# Side-chain replacements in a nanobody against a TIGR04540 family protein

The target was a TIGR04540 family protein from Tissierellia, or possibly one domain of it.

Target sequence: MITYYKNQIDLANSLKNIIDKYWAMEVDEEEFIKYLKQVAEKNKDLLYKEGDYTTTVRQKLGVKRLGLLTKILENS

Starting nanobody, numbered sequentially along the chain: EVQLQASGGGLVQAGGSLRLSCAASRSISDFVAMGWYRQAPGKQRELVASISYPGSTNYPDSVKGRFAISRDNAENTVYLQMNSLKPEDTAVYYCNTRIFRQGDFWGQGTQVTVSS

Structure prediction before any mutation:
């Protein structure tokens, strides 16, 4: 799976897609958590601006996906 | 941890309907997903319906249009409405759930028998 992204839209689409697959029970939970942590580390400048998620990530993911993402990243 | 209690199975004529219930021992509002699987003798267990945390449903082609999953968070219960039943739907039906960082949990089965 790709872990480095060129722009915020591609990052946001990939995060949305993998979270949706997790909720559909299509991916293993340990691999899902590992992937999210790896993507967040490698793409900090696309994921965050001034301590907050970028607007593109917020808008593309929505409140429920952002909540799950935050829960996983804060428990690293 | 959660206990899941499946009920509502029974004997029904082909073309008939049944509604299965899966009652959880605690709130289901934050579960990753809940689902119904079935297993006929000599076959592998197969998914027949699922409902995810945000409310999206999935069905295999074999039951699509005939089965409907729903949930009632206030009653901690998930339902499977089974319509237009066929003899090949005869199986033991199990409900299950995934809970974030706790794993998967399964209820005891309920027998559904569809006579021709």
């Amino acid at each position: 799976m790709i872990t480095y992204y060129k722009n915020q839209i591609d990052l946001a689409n990939s995060l949305k897609n993998i979270i949706d697959k997790y909720w559909a029970m299509e991916v293993d939970e340990e691999e899902f958590i590992k992937y999210l942590k790896q993507v967040a580390e490698k793409n900090k400048d696309l994921l965050y601006k001034e301590g907050d998620y970028t607007t593109t990530v917020r808008q593309k993911l929505g409140v429920k996906r952002l909540g799950l993402l935050t829960k996983i990243l804060e428990n690293s | 941890e959660v206990q899941l209690q499946a009920s509502g199975g029974g004997l029904v004529q082909a073309g008939g309907s049944l509604r299965l219930s899966c009652a959880a021992s605690r709130s289901i509002s934050d579960f990753v997903a809940m689902g119904w699987y079935r297993q006929a003798p000599g076959k592998q267990r197969e998914l027949v319906a699922s409902i995810s945390y945000p409310g999206s449903t999935n069905y295999p082609d074999s039951v699509k249009g005939r089965f409907a999953i729903s949930r009632d968070n206030a009653e901690n219960t998930v339902y499977l409405q089974m319509n237009s039943l066929k003899p090949e739907d005869t199986a033991v039906y199990y409900c299950n759930t995934r809970i974030f960082r706790q794993g998967d949990f399964w209820g005891q089965g309920t027998q559904v028998t569809v006579s021709s």

All structures, and all gains, losses and ties in binding, were estimated by computation rather than measured.

## V to I at position 32

In CDR1, the binder's V32 lay against the target's Y22 and W23. The prediction was that, should isoleucine be adopted, the target would be held more weakly. No reliable pose emerged, so a poor fit of the larger branched side chain could only be conjectured.

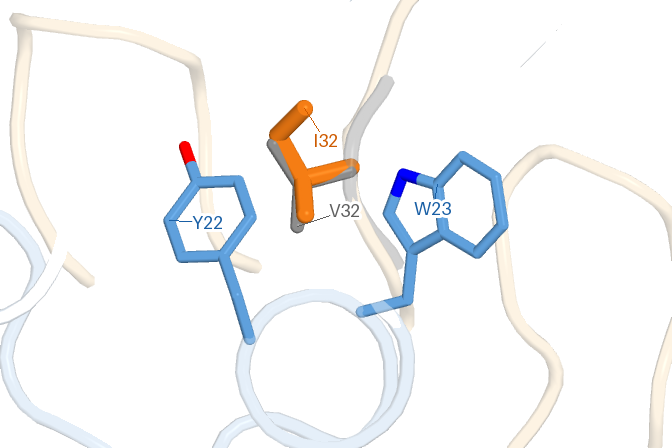
V to I at position 32 beside target Y22 and W23, with the old side chain gray, the new one orange and target residues blue. Throughout, dashed lines are the polar contacts of just the one model drawn; a bond that most other predictions lack is treated as absent in the text.

## V to Q at position 32

The same valine was next replaced by glutamine. With this replacement, predicted binding came out stronger than for the baseline. Q32 still touched target Y22 and now hydrogen-bonded to W23, while the binder's R98 gained a bond to the Y22 backbone. The amide, offering a bond that neither valine nor isoleucine could, probably explained the gain. This design became the baseline.

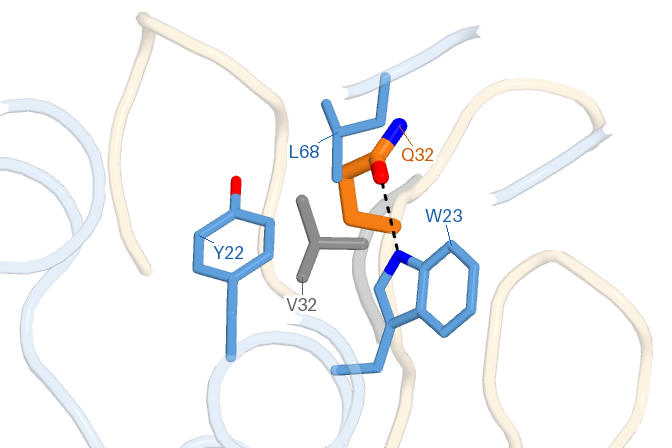
V to Q at position 32, with target Y22, W23 and L68.

## R to G at position 98

In CDR3, R98 hydrogen-bonded to the backbone of target Y22 and V27 and rested on Y22 and M25. Following its replacement by glycine, the binder was predicted to bind far more weakly. It could not be placed with confidence, presumably because an anchoring side chain was gone.

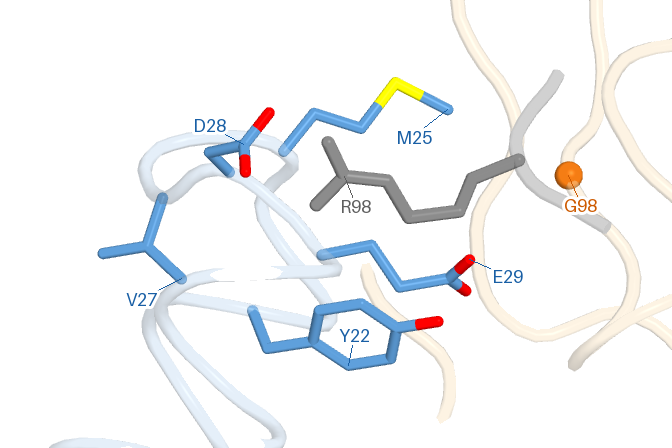
R to G at position 98, with target Y22, M25, V27, D28 and E29.

## Q to R at position 102

The binder's Q102, in CDR3, only grazed target E29. Through arginine the binder was modified, and its computed affinity held about steady. R102 found no lasting contact, so its charge apparently went unused. The baseline was retained.

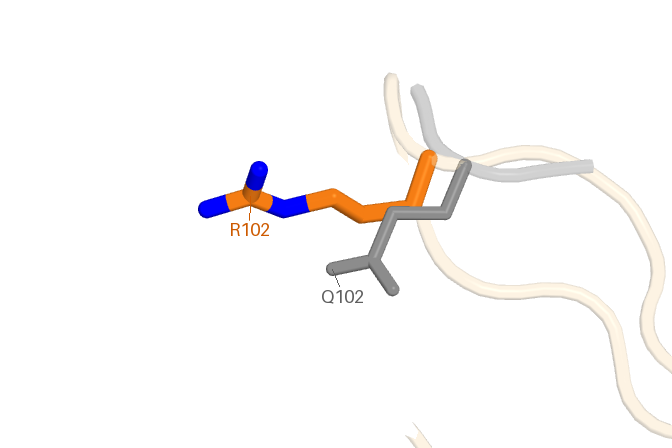
Q to R at position 102, with no target residue near enough to draw.

## R to K at position 101

R101, also in CDR3, hydrogen-bonded to target E29 through its own backbone. Should lysine be adopted, the target was expected to be held about equally tightly. K101 kept the bond, which needed no particular side chain, and the baseline stood.

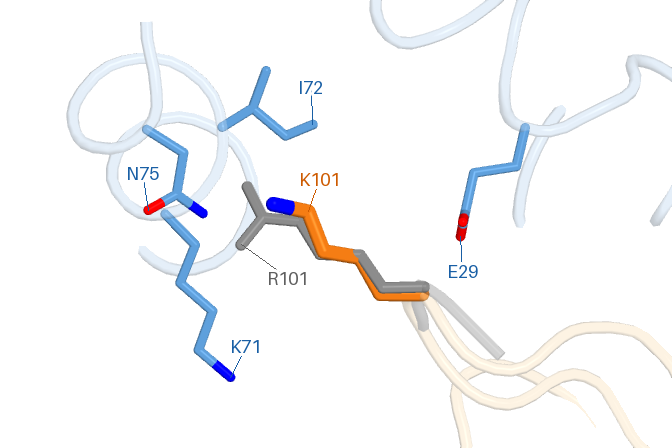
R to K at position 101, with target E29, K71, I72 and N75.

## R to Q at position 101

Glutamine removed the charge from the same E29-bonded position. With it, modelled binding came out about equal to the baseline. The backbone bond persisted, suggesting that the charge mattered little. Arginine stayed.

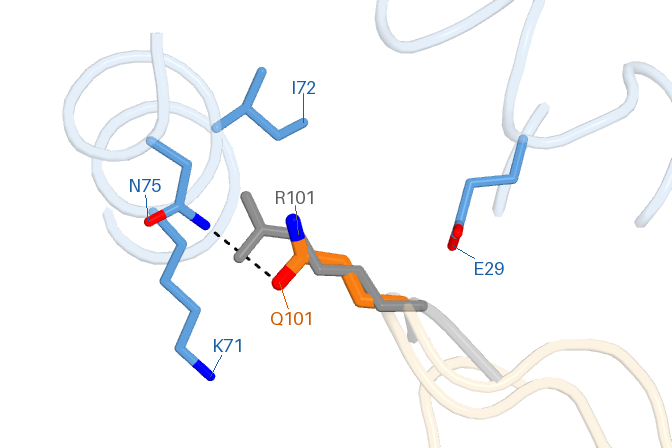
R to Q at position 101, with target E29, K71, I72 and N75.

## N to V at position 96

The binder's N96, in CDR3, touched M25 in a target loop. Following replacement by valine, the binder was predicted to bind more strongly. V96 kept that contact, and the binder's Q32 now reached target L68. A nonpolar side chain probably suited the methionine better than an amide did. V96 joined Q32 in the baseline.

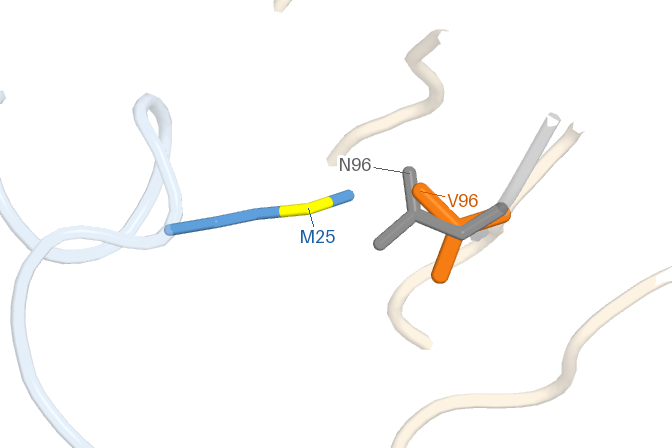
N to V at position 96, with target M25.

## R to N at position 101

In this baseline, R101 retained its backbone bond to target E29 and lay near the like-charged target K37. The binder was modified with asparagine, and its predicted affinity was essentially unchanged. The bond survived, while the like-charge pairing and the contact of binder Q32 with target L68 disappeared. Either these changes were minor or they cancelled, and the baseline stood.

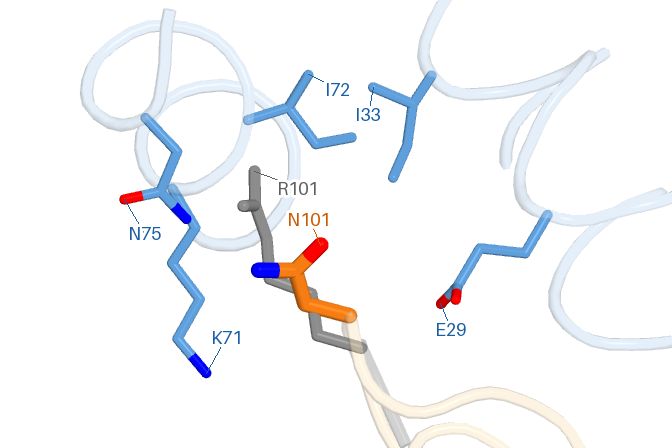
R to N at position 101, with target E29, I33, K71, I72 and N75.

## S to P at position 52

In CDR2, S52 sat against target W23. Should proline be adopted, the modelling indicated, the target would be held far more weakly. P52 still touched W23, but the binder's Y53 lost that contact and its Q32 left target L68. Proline's constrained backbone may have distorted the loop.

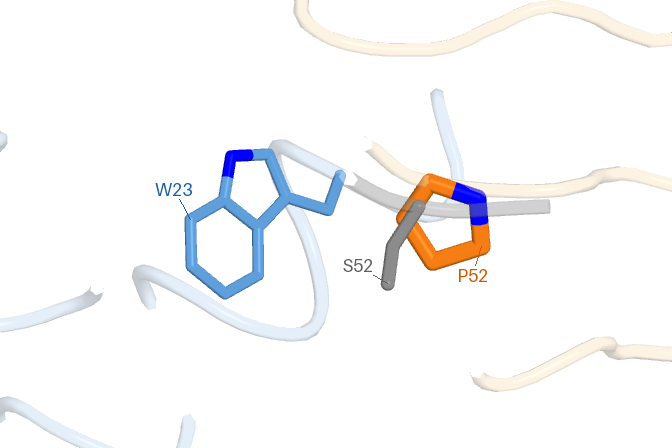
S to P at position 52, with target W23.

## A to R at position 33

The binder's A33, in CDR1, nestled against target W23 and M25. With arginine there, computed binding came out far weaker than for the baseline. No dependable pose was found. A long, charged side chain probably could not fit this nonpolar spot.

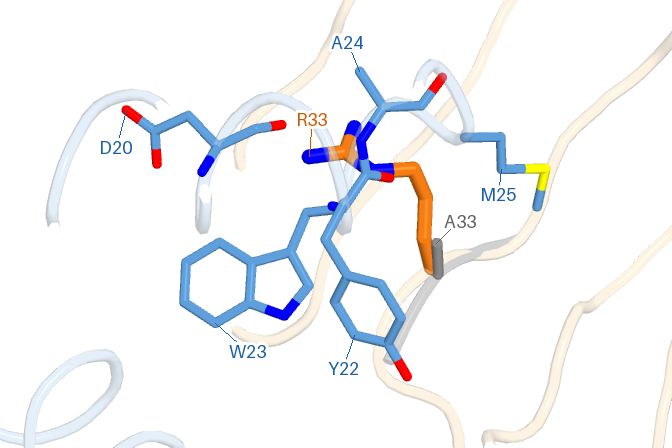
A to R at position 33, laid onto the earlier design's pose, with target D20, Y22, W23, A24 and M25.

## P to F at position 54

In CDR2, P54 contacted target W23 and K64. Following replacement by phenylalanine, the binder was expected to bind more weakly. F54 kept both partners, and the binder gained contacts with target A24 and the M25 backbone, but its Y53 left target K64 and its Q32 left L68. The interface seemed to have shifted, perhaps because proline had set the loop's shape.

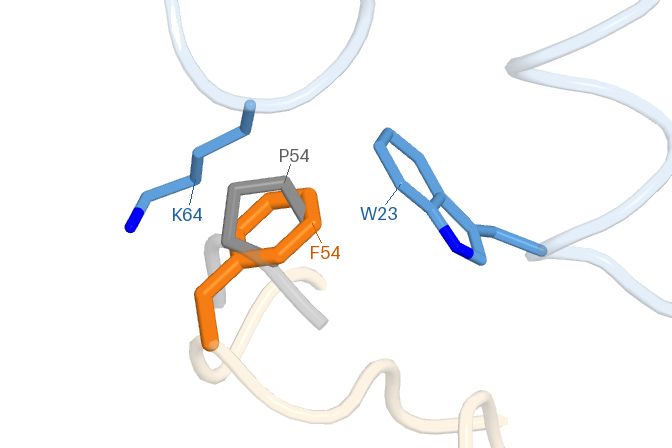
P to F at position 54, with target W23 and K64.

## R to Y at position 98

Tyrosine next replaced the arginine that bonded to the backbone of target Y22 and V27. Through this replacement, predicted affinity fell sharply. Y98 still lay against target Y22 and M25 but made neither hydrogen bond. Bulk was evidently no substitute for a guanidinium group able to donate bonds to backbone carbonyls.

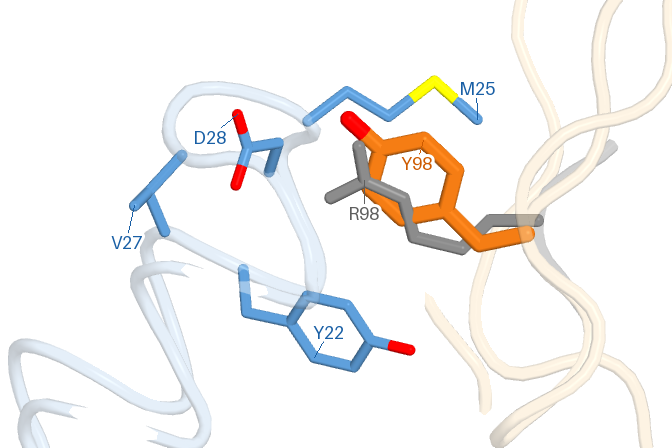
R to Y at position 98, with target Y22, M25, V27 and D28.

## F to A at position 100

In CDR3, F100 leaned on the helical target residues L68, K71 and I72. Should alanine be adopted, the target was predicted to be held more tightly. A100 only brushed target Y22, E29, L68 and K71, while the binder's R101 gained a hydrogen bond to the I72 backbone. Removing the ring may have let the loop settle more favorably. A100 was carried into the baseline.

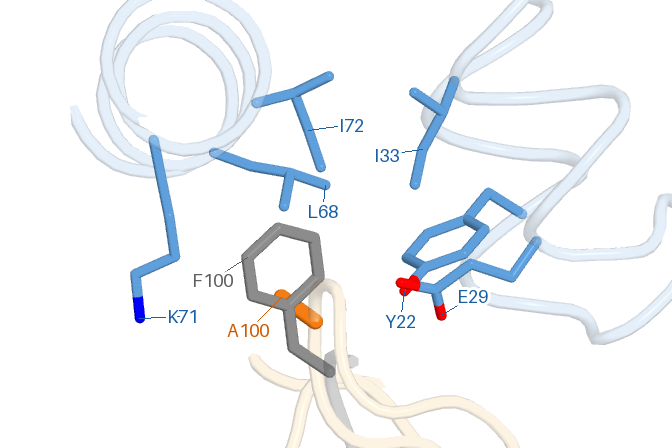
F to A at position 100, with target Y22, E29, I33, L68, K71 and I72.

## R to G at position 98, alongside A100

R98 still touched target Y22 and M25 and bonded to the Y22 and V27 backbone. With glycine, modelled binding came out far weaker than for the baseline. The pose was again uncertain, implying that the altered CDR3 still depended on this arginine.

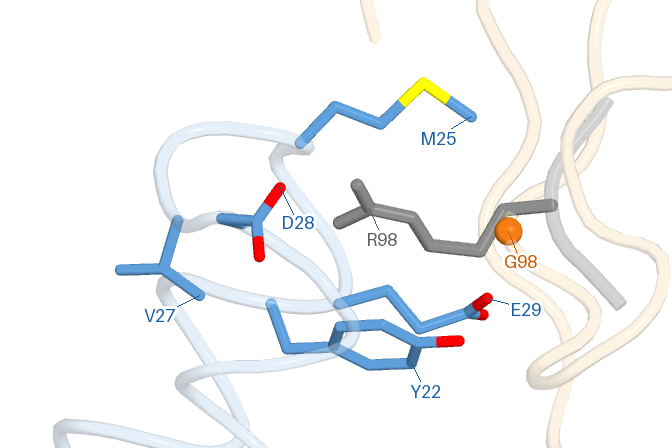
R to G at position 98, with target Y22, M25, V27, D28 and E29.

## P to D at position 54

The binder's P54 now touched only target W23. Following replacement by aspartate, the binder was predicted to bind more weakly. D54 kept that contact, and binder N58 and G103 gained hydrogen bonds to target E26 and E29, respectively. The contacts did not explain the decline, although losing proline's rigidity would account for both replacements here.

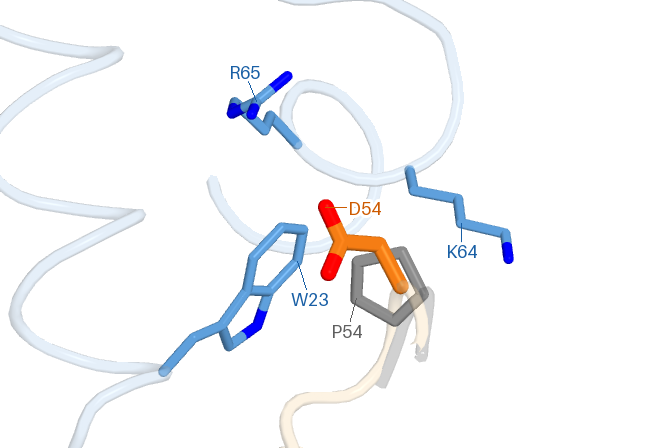
P to D at position 54, with target W23, K64 and R65.

## R to T at position 101

R101 now bonded to target E29 and the I72 backbone, touched I72 and lay near K37. The binder was modified with threonine, and its computed affinity stayed about level. T101 kept the backbone bond to E29 and exchanged I72 for target N75, while binder N58 and G103 bonded to target E26 and E29, respectively. The side chain again seemed interchangeable, and arginine remained.

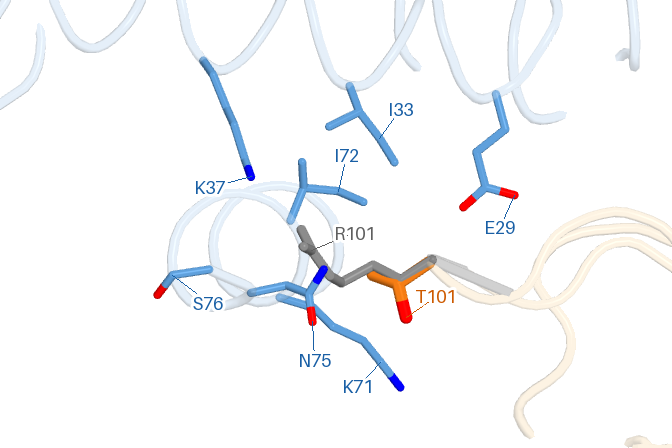
R to T at position 101, with target E29, I33, K37, K71, I72, N75 and S76.

## The resulting design and the target's preferences

The best design combined V to Q at position 32, N to V at position 96 and F to A at position 100. Its interface was modelled with confidence, and its predicted binding was far stronger than at the start.

Final sequence: EVQLQASGGGLVQAGGSLRLSCAASRSISDFQAMGWYRQAPGKQRELVASISYPGSTNYPDSVKGRFAISRDNAENTVYLQMNSLKPEDTAVYYCVTRIARQGDFWGQGTQVTVSS

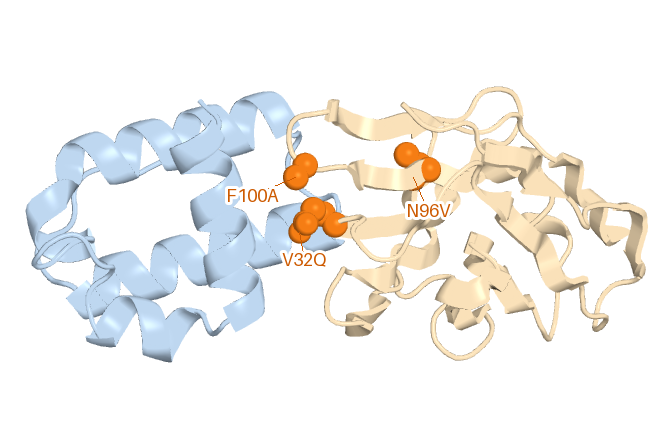
The whole final complex, with the target pale blue, the binder pale orange and side chains differing from the start as orange spheres.

The predictions favored a binder centered on the target's Y22, W23 and M25. On the binder, they favored arginine at 98 to bond to the target backbone, glutamine at 32 to bond to W23, a small residue at 33 and nonpolar valine at 96 against M25. Serine at 52 and proline at 54 were preferred beside W23, and alanine outperformed phenylalanine at 100. Position 101 bonded to target E29 through its backbone and tolerated every side chain tried, while arginine at 102 added nothing.

The predictions argued against replacing the binder's R98 or P54, and against isoleucine at 32, a large charged residue at 33 or proline at 52.